Interviewer: The target is an HPr domain-containing protein from Leptotrichiaceae: MVSKSLTFNGPQGMHARPAGALVKKAKEFESKIELVYNGNSFNAKAITKLLSAGIKSGAEITVTADGPDEEKALESVSEFISNIVD

The starting nanobody, numbered sequentially along its chain, is: EVQLLESGGGEVQPGGSLRLSCAASGFLVSKDDMSWYRQAPGKQREWVSVIKSNGGIDYAESVKGRFTISRDNAKNTLYLQMSSLRAEDTAVYYCVRIRRARSPRPKSILFYWGQGTLVTVKP

Structure prediction before any mutation:
């Protein structure tokens, strides 16, 4: 398992549009991918879990990846999140 | 591929001692910060100790004077010598590699986690 902390800067928070895009990105990888926010883990491949998390603009989150492609998954998903402008 | 393989966990009486080991591959333990974390049942993971690439060592207050972190660079292995164990030390212990990314992307700190080894201190 690998992890990395980052700031979520989506101006409207983790709403349906950025959440849907993130789910699509995360599903490219075999690894289990989670976002950790306020001590809770949310499956990055499940749209309803991401929406329920209440992740706001400026939130500190940790991305975790665990699996055969975990390093590529962590790098790709973290970069994707950092580039969210919606 | 980076691998971290913990061993040395088990059951021990209060006041007892255990030595945890973490065999590393895919990187040199001497070149990154190496750390131990633990997670007790029903609790969040907590930091235990770190040995930095420059040799600096630090401990959580709850384990100071009882635990000793060390590494053997020739064996590429991290150790945690635990002494005077208490029931509150019961947890899964994780070997952790902490690496600073220096790519053209924004600087970040990457944590690589082992699978963990269970330490149980009997009441």
């Amino acid at each position: 398992m690998v992890s990395k902390s980052l700031t979520f800067n989506g101006p409207q928070g983790m709403h349906a549009r950025p959440a849907g895009a993130l789910v699509k990105k995360a599903k490219e990888f075999e690894s289990k991918i989670e976002l950790v926010y306020n001590g809770n883990s949310f499956n990055a491949k499940a749209i309803t879990k991401l929406l329920s998390a209440g992740i706001k603009s400026g939130a500190e989150i940790t991305v975790t990846a665990d699996g055969p492609d975990e390093e590529k998954a962590l790098e790709s998903v973290s970069e994707f999140i950092s580039n969210i402008v919606d | 591929e980076v691998q971290l393989l913990e061993s040395g966990g088990g059951e021990v009486q209060p006041g007892g001692s255990l030595r945890l080991s973490c065999a590393a591959s895919g990187f040199l333990v001497s070149k990154d910060d190496m750390s131990w974390y633990r997670q007790a049942p029903g609790k969040q993971r907590e930091w235990v100790s770190v040995i930095k690439s420059n040799g600096g060592i630090d401990y959580a207050e709850s384990v100071k004077g009882r635990f000793t972190i060390s590494r053997d660079n020739a064996k590429n292995t991290l150790y945690l010598q635990m002494s005077s164990l208490r029931a509150e030390d019961t947890a899964v212990y994780y070997c952790v590699r902490i690496r600073r990314a220096r790519s053209p992307r924004p600087k970040s700190i990457l944590f690589y986690w082992g699978q963990g080894t269970l330490v149980t201190v009997k009441p």

Designer: Every structure and binding effect discussed here is a computational prediction, not a measurement.

Interviewer: The first step makes I98M and A101E in the binder's CDR3 loop. Does the binder attach better than before?

Designer: Yes, it is predicted to attach better. Ala101 has no steady target contact, whereas Glu101 lies against the target's Lys4 and forms a salt bridge with it. The binder's Leu110 also gains contact with target Leu74. Neither residue at 98 steadily touches the target, so the new charge pair is the likelier cause, though it isn't isolated. Both substitutions enter the running best.

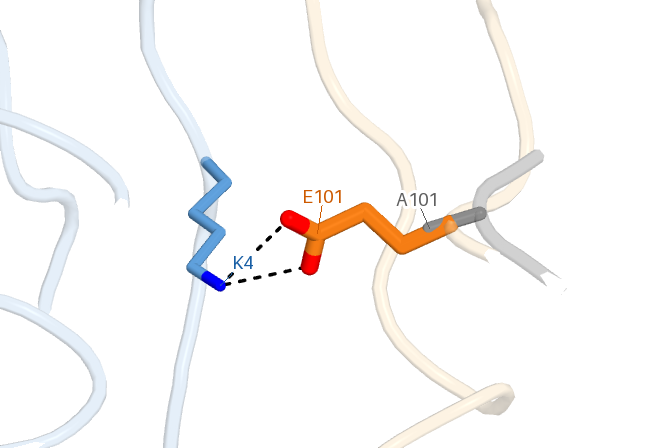
A101E beside target Lys4, with the old side chain gray, the new one orange and the target's residue blue. The close-ups each come from a single predicted structure, whose polar contacts are dashed; the text counts only contacts that most of the models share.

Interviewer: Is the variant with R105G and L110D an upgrade or a downgrade?

Designer: A large predicted downgrade. In the running best, Arg105 forms a salt bridge with target Glu79 and a hydrogen bond with target Asn83, while Leu110 rests on target Leu74. The variant cannot be placed reliably. A carboxylate probably suits that hydrophobic spot poorly, and glycine may loosen the loop.

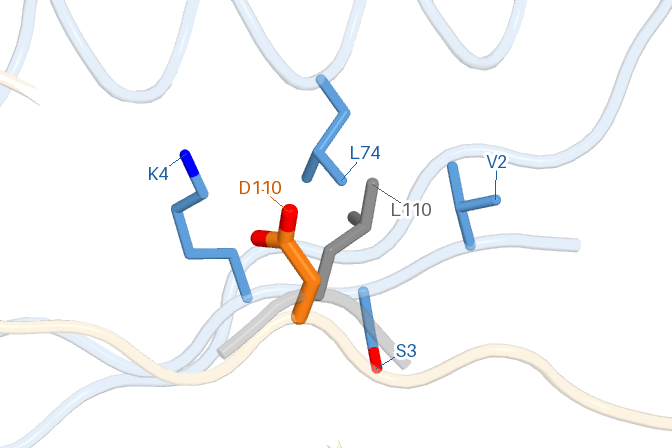
L110D with target Val2, Ser3, Lys4 and Leu74.

Interviewer: What is your best estimate for E101Y with Y112N: do they strengthen, weaken or preserve binding?

Designer: They weaken it greatly, by this estimate. The binder's Tyr112 lies against target Val2 and Glu71 and hydrogen-bonds to the latter. Asparagine is probably too small to do both jobs, and Tyr101 lacks the charge to pair with target Lys4. No dependable bound structure emerges to show which matters more.

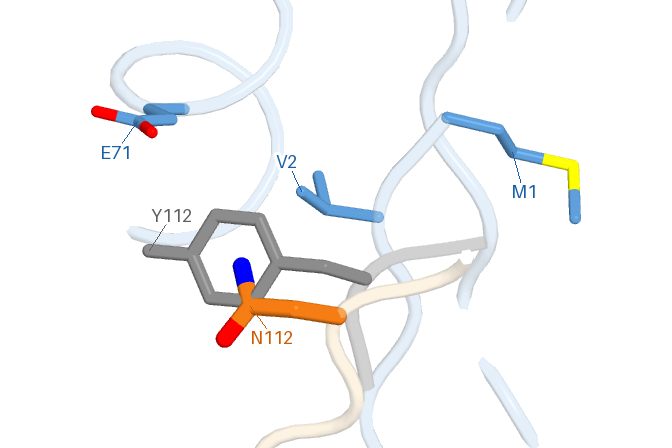
Y112N with target Met1, Val2 and Glu71.

Interviewer: After R105T and Y112R, does the binder attach better?

Designer: No, it is expected to attach less well. Arg112 keeps contact with target Val2 and forms salt bridges with target Glu70 and Glu71, and the binder's Phe111 settles against target Ser3. But Thr105 has no steady partner, and the binder's Leu110 leaves target Leu74. The new charge pairs apparently don't make up for what is lost.

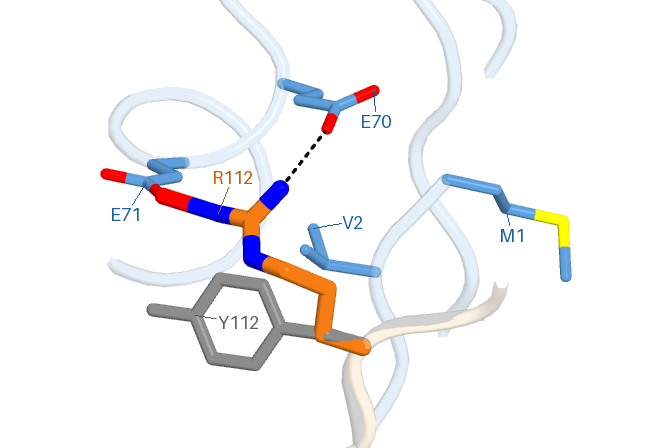
Y112R with target Met1, Val2, Glu70 and Glu71.

Interviewer: Is R105S with F111H an upgrade or a downgrade?

Designer: Neither; it is modelled as a sideways move, so the running best stays. Ser105 gives up the links to target Glu79 and Asn83. His111 keeps phenylalanine's hydrogen bond to target Ser3, which runs backbone to backbone and needs no particular side chain. This suggests that the binder's Arg105 is dispensable, unless histidine offsets its loss.

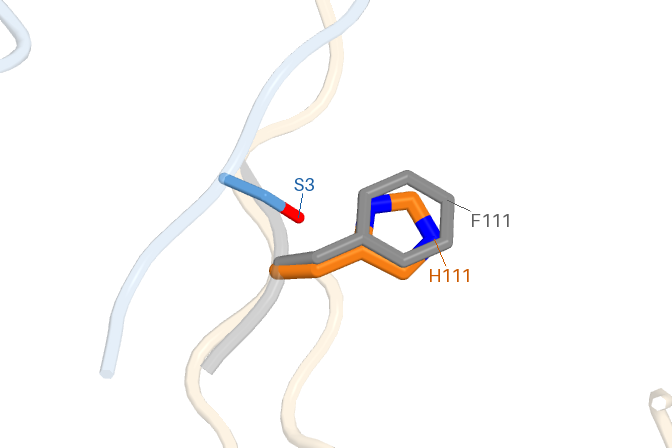
F111H with target Ser3.

Interviewer: Do R105L and Y112L strengthen, weaken or preserve binding?

Designer: They weaken it sharply, by this prediction. Leucine's side chain can reproduce neither arginine's salt bridge to target Glu79 nor tyrosine's hydrogen bond to target Glu71. The variant's placement is uncertain, but since the previous step tolerates losing the arginine, suspicion falls on Y112L.

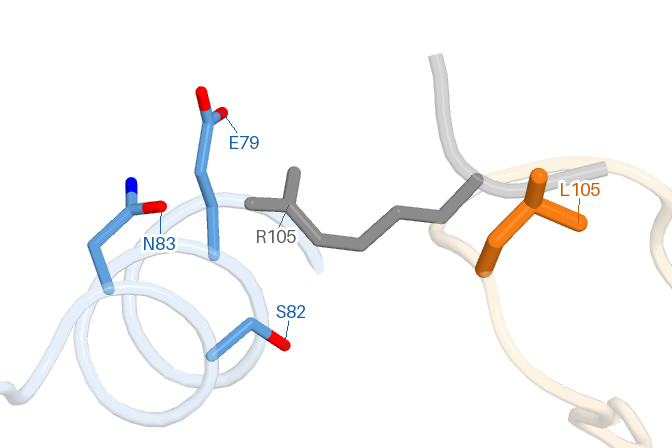
R105L with target Glu79, Ser82 and Asn83.

Interviewer: With F111W and Y112T, does the binder attach better than the running best?

Designer: No, it is predicted to attach far less well. Binder positions 111 and 112 normally sit along the target strand carrying Val2 and Ser3, and here no trustworthy arrangement is found. Threonine probably cannot span target Val2 and Glu71 as tyrosine does, and the bulkier Trp111 may contribute.

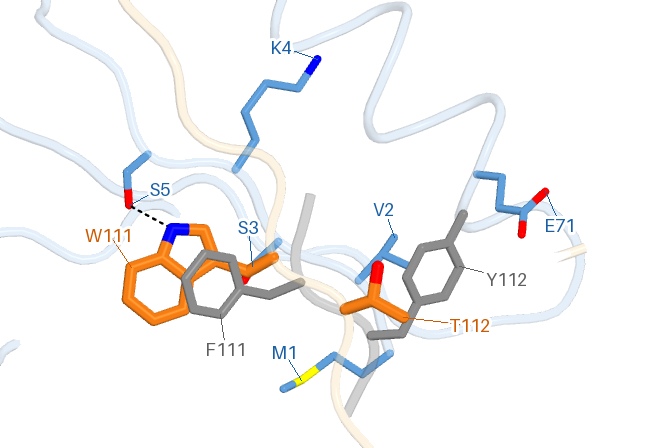
F111W and Y112T with target Met1 through Ser5 and Glu71.

Interviewer: And S108F with Y112M: upgrade or downgrade?

Designer: A steep downgrade, as computed. The binder's Ser108 only grazes target Lys4, so it has little contact to lose, although phenylalanine could crowd the site. Methionine might suit target Val2, but it lacks tyrosine's rigid ring and hydroxyl. These remain inferences, because the new contacts are unresolved.

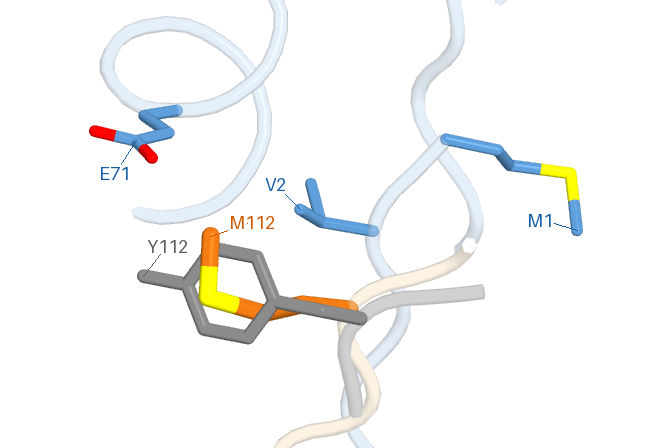
Y112M with target Met1, Val2 and Glu71.

Interviewer: Would you estimate that F111T and Y112W strengthen, weaken or preserve binding?

Designer: They weaken it greatly, by this estimate. No convincing complex shows whether the backbone bond to target Ser3 or the contacts with target Val2 and Glu71 survive. Tryptophan is aromatic, but larger than tyrosine and with its hydrogen-bond donor elsewhere. A ring alone may not suffice, though Thr111 could share the blame.

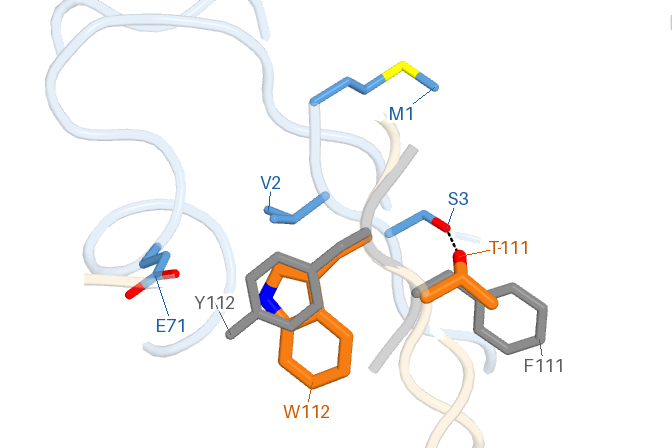
Y112W and F111T with target Met1, Val2, Ser3 and Glu71.

Interviewer: Does the binder attach better after R105Y and F111N?

Designer: No, less well in the prediction. Tyr105 lies against target Glu79 and Ser82, replacing arginine's polar bonds, while Asn111 keeps the backbone bond to target Ser3. The contacts don't explain why this pair fares worse than serine and histidine at the same positions.

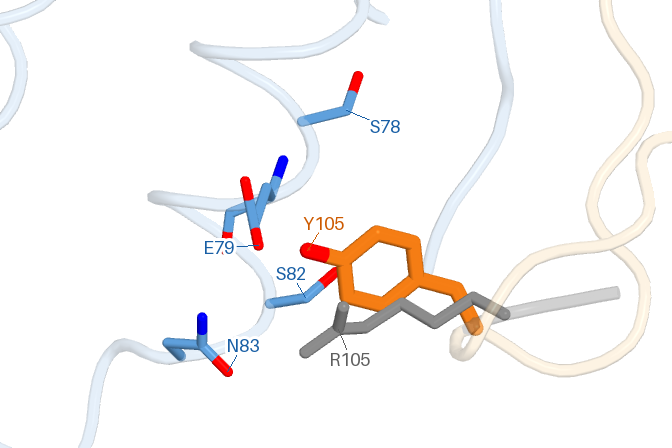
R105Y with target Ser78, Glu79, Ser82 and Asn83.

Interviewer: Is the R105D and Y112E variant an upgrade or a downgrade?

Designer: A major predicted downgrade. Both substitutions put negative charge where the binder meets an acidic target residue, Glu79 for position 105 and Glu71 for position 112. Repulsion is a plausible cause, though the variant has no reliable bound position of its own.

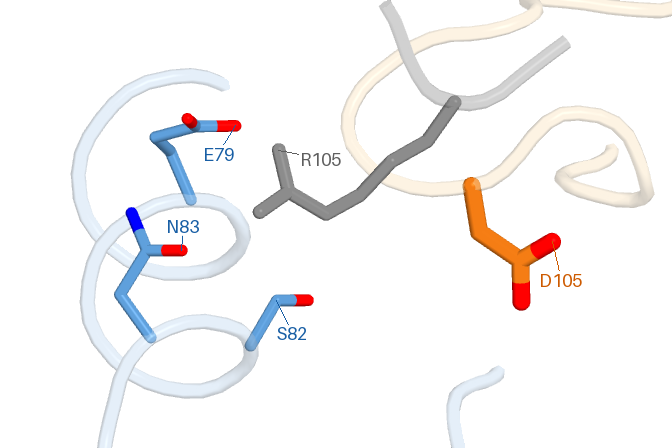
R105D, laid onto the earlier design's pose, with target Glu79, Ser82 and Asn83.

Interviewer: Do E101D and L110I strengthen, weaken or preserve binding?

Designer: They strengthen it, by this estimate, and both join the running best. The shorter Asp101 keeps the packing and salt bridge with target Lys4. Ile110 trades leucine's firmer contact with target Leu74 for light touches on target Val2, Ser3, Lys4 and Leu74. Charge and hydrophobic character are conserved, but the contacts give no clear reason for the gain.

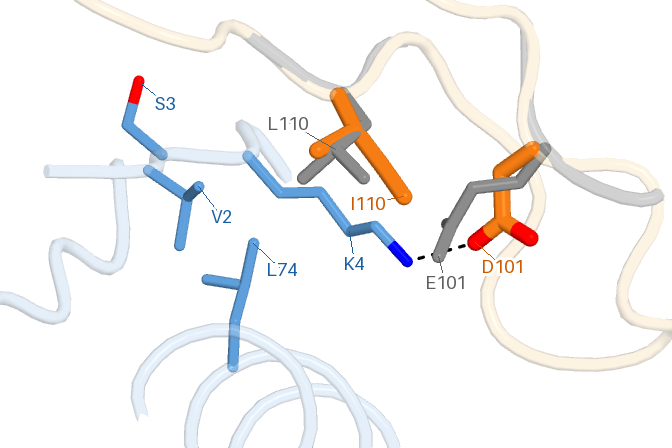
L110I and E101D with target Val2, Ser3, Lys4 and Leu74.

Interviewer: From there, do P106D and Y112E make the binder attach better?

Designer: No, it is expected to attach far less well. Pro106 has no steady target contact, and Asp106 adds a salt bridge to target Lys4. Glu112 still meets target Val2, but tyrosine's hydrogen bond gives way to a negative charge beside target Glu71. That repulsion, perhaps with the loss of proline's rigidity, seems to outweigh the added bridge.

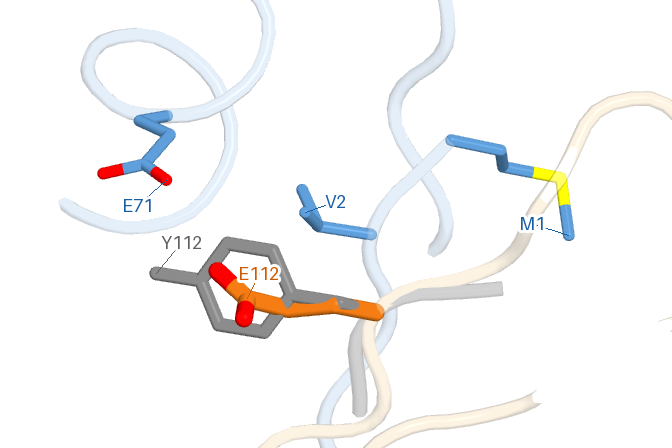
Y112E with target Met1, Val2 and Glu71.

Interviewer: Is P106V with Y112R an upgrade or a downgrade?

Designer: A large downgrade, as modelled. Val106 gains contact with target Lys4, and Arg112 again touches target Val2 and pairs with target Glu70 and Glu71. Those contacts look favorable and don't account for the drop. Complementary charge may be a poor replacement for tyrosine's shape, or the loop may need its proline.

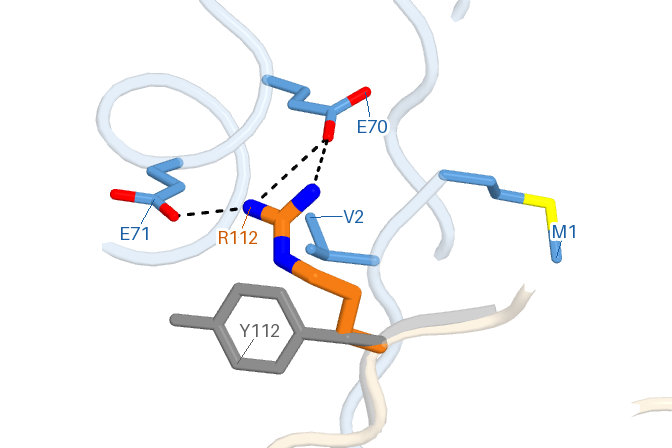
Y112R with target Met1, Val2, Glu70 and Glu71.

Interviewer: What is your estimate for D101E and I110V: stronger, weaker or preserved binding?

Designer: Stronger, by this estimate, and the variant becomes the running best. Glu101 keeps the salt bridge to target Lys4, and Val110 nestles against target Leu74, which isoleucine only brushes. This design differs from the first step's only at 110, so valine is favored over leucine there. Its compact, branched shape may fit better beside the target's strand.

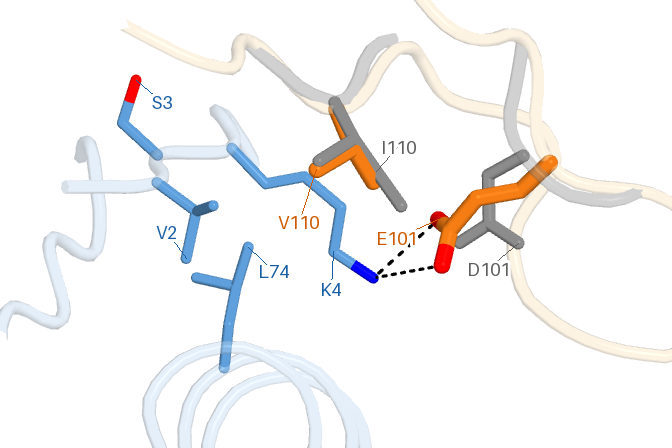
I110V and D101E with target Val2, Ser3, Lys4 and Leu74.

Interviewer: After E101I and Y112V, does the binder attach better?

Designer: No, it is predicted to attach far less well. Ile101 loses the salt bridge and only skims target Lys4. Val112 retains contact with target Val2 but no longer reaches target Glu71. A new contact between binder Gln44 and target Gly39 apparently cannot compensate, and neither substitution is kept.

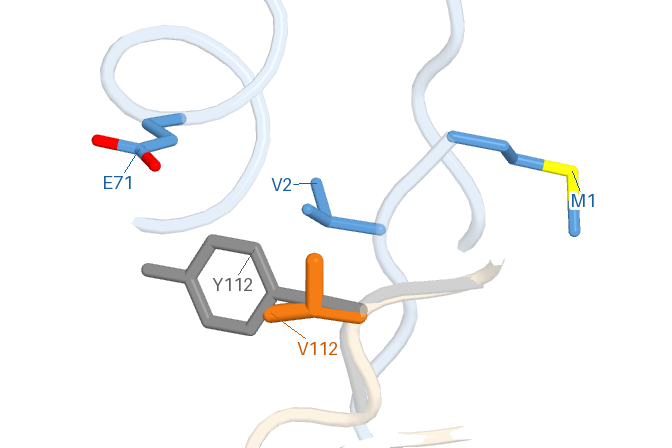
Y112V with target Met1, Val2 and Glu71.

Interviewer: Which design is best overall?

Designer: The one carrying I98M, A101E and L110V relative to the start: EVQLLESGGGEVQPGGSLRLSCAASGFLVSKDDMSWYRQAPGKQREWVSVIKSNGGIDYAESVKGRFTISRDNAKNTLYLQMSSLRAEDTAVYYCVRMRRERSPRPKSIVFYWGQGTLVTVKP

Its predicted binding is far better than the starting design's, with moderate confidence in the modelled interface.

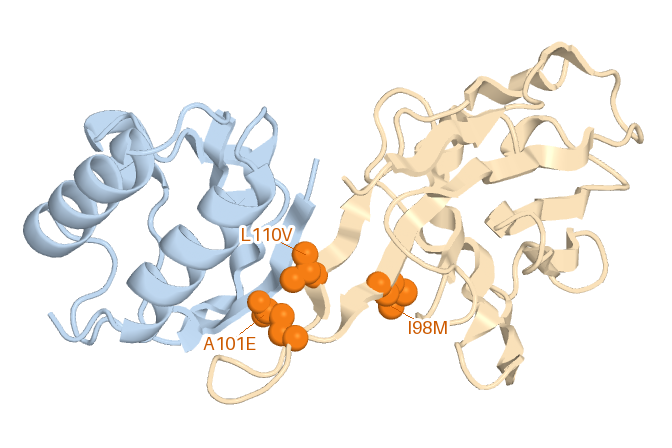
The whole final complex, with the target pale blue, the binder pale orange and side chains that differ from the start as orange spheres.

Interviewer: What does this target want from a binder?

Designer: The predictions favor a binder lying along the target's first residues, with backbone hydrogen bonds from binder Phe111 to target Ser3 and from framework Trp113 to target Met1. Around that pairing, they favor an acidic side chain at 101 for target Lys4, which binder Ser108 also touches, and a hydrophobic one at 110 for target Leu74, valine being the best tried.

At 112 they favor tyrosine, which combines packing against target Val2 with a hydrogen bond to target Glu71. Every variant replacing it fares worse, though each also carries another substitution. The binder's Arg105 pairs with target Glu79 but appears more negotiable. The predictions argue against giving up Tyr112, putting a negative charge at 110, or facing the target's glutamates with more acids.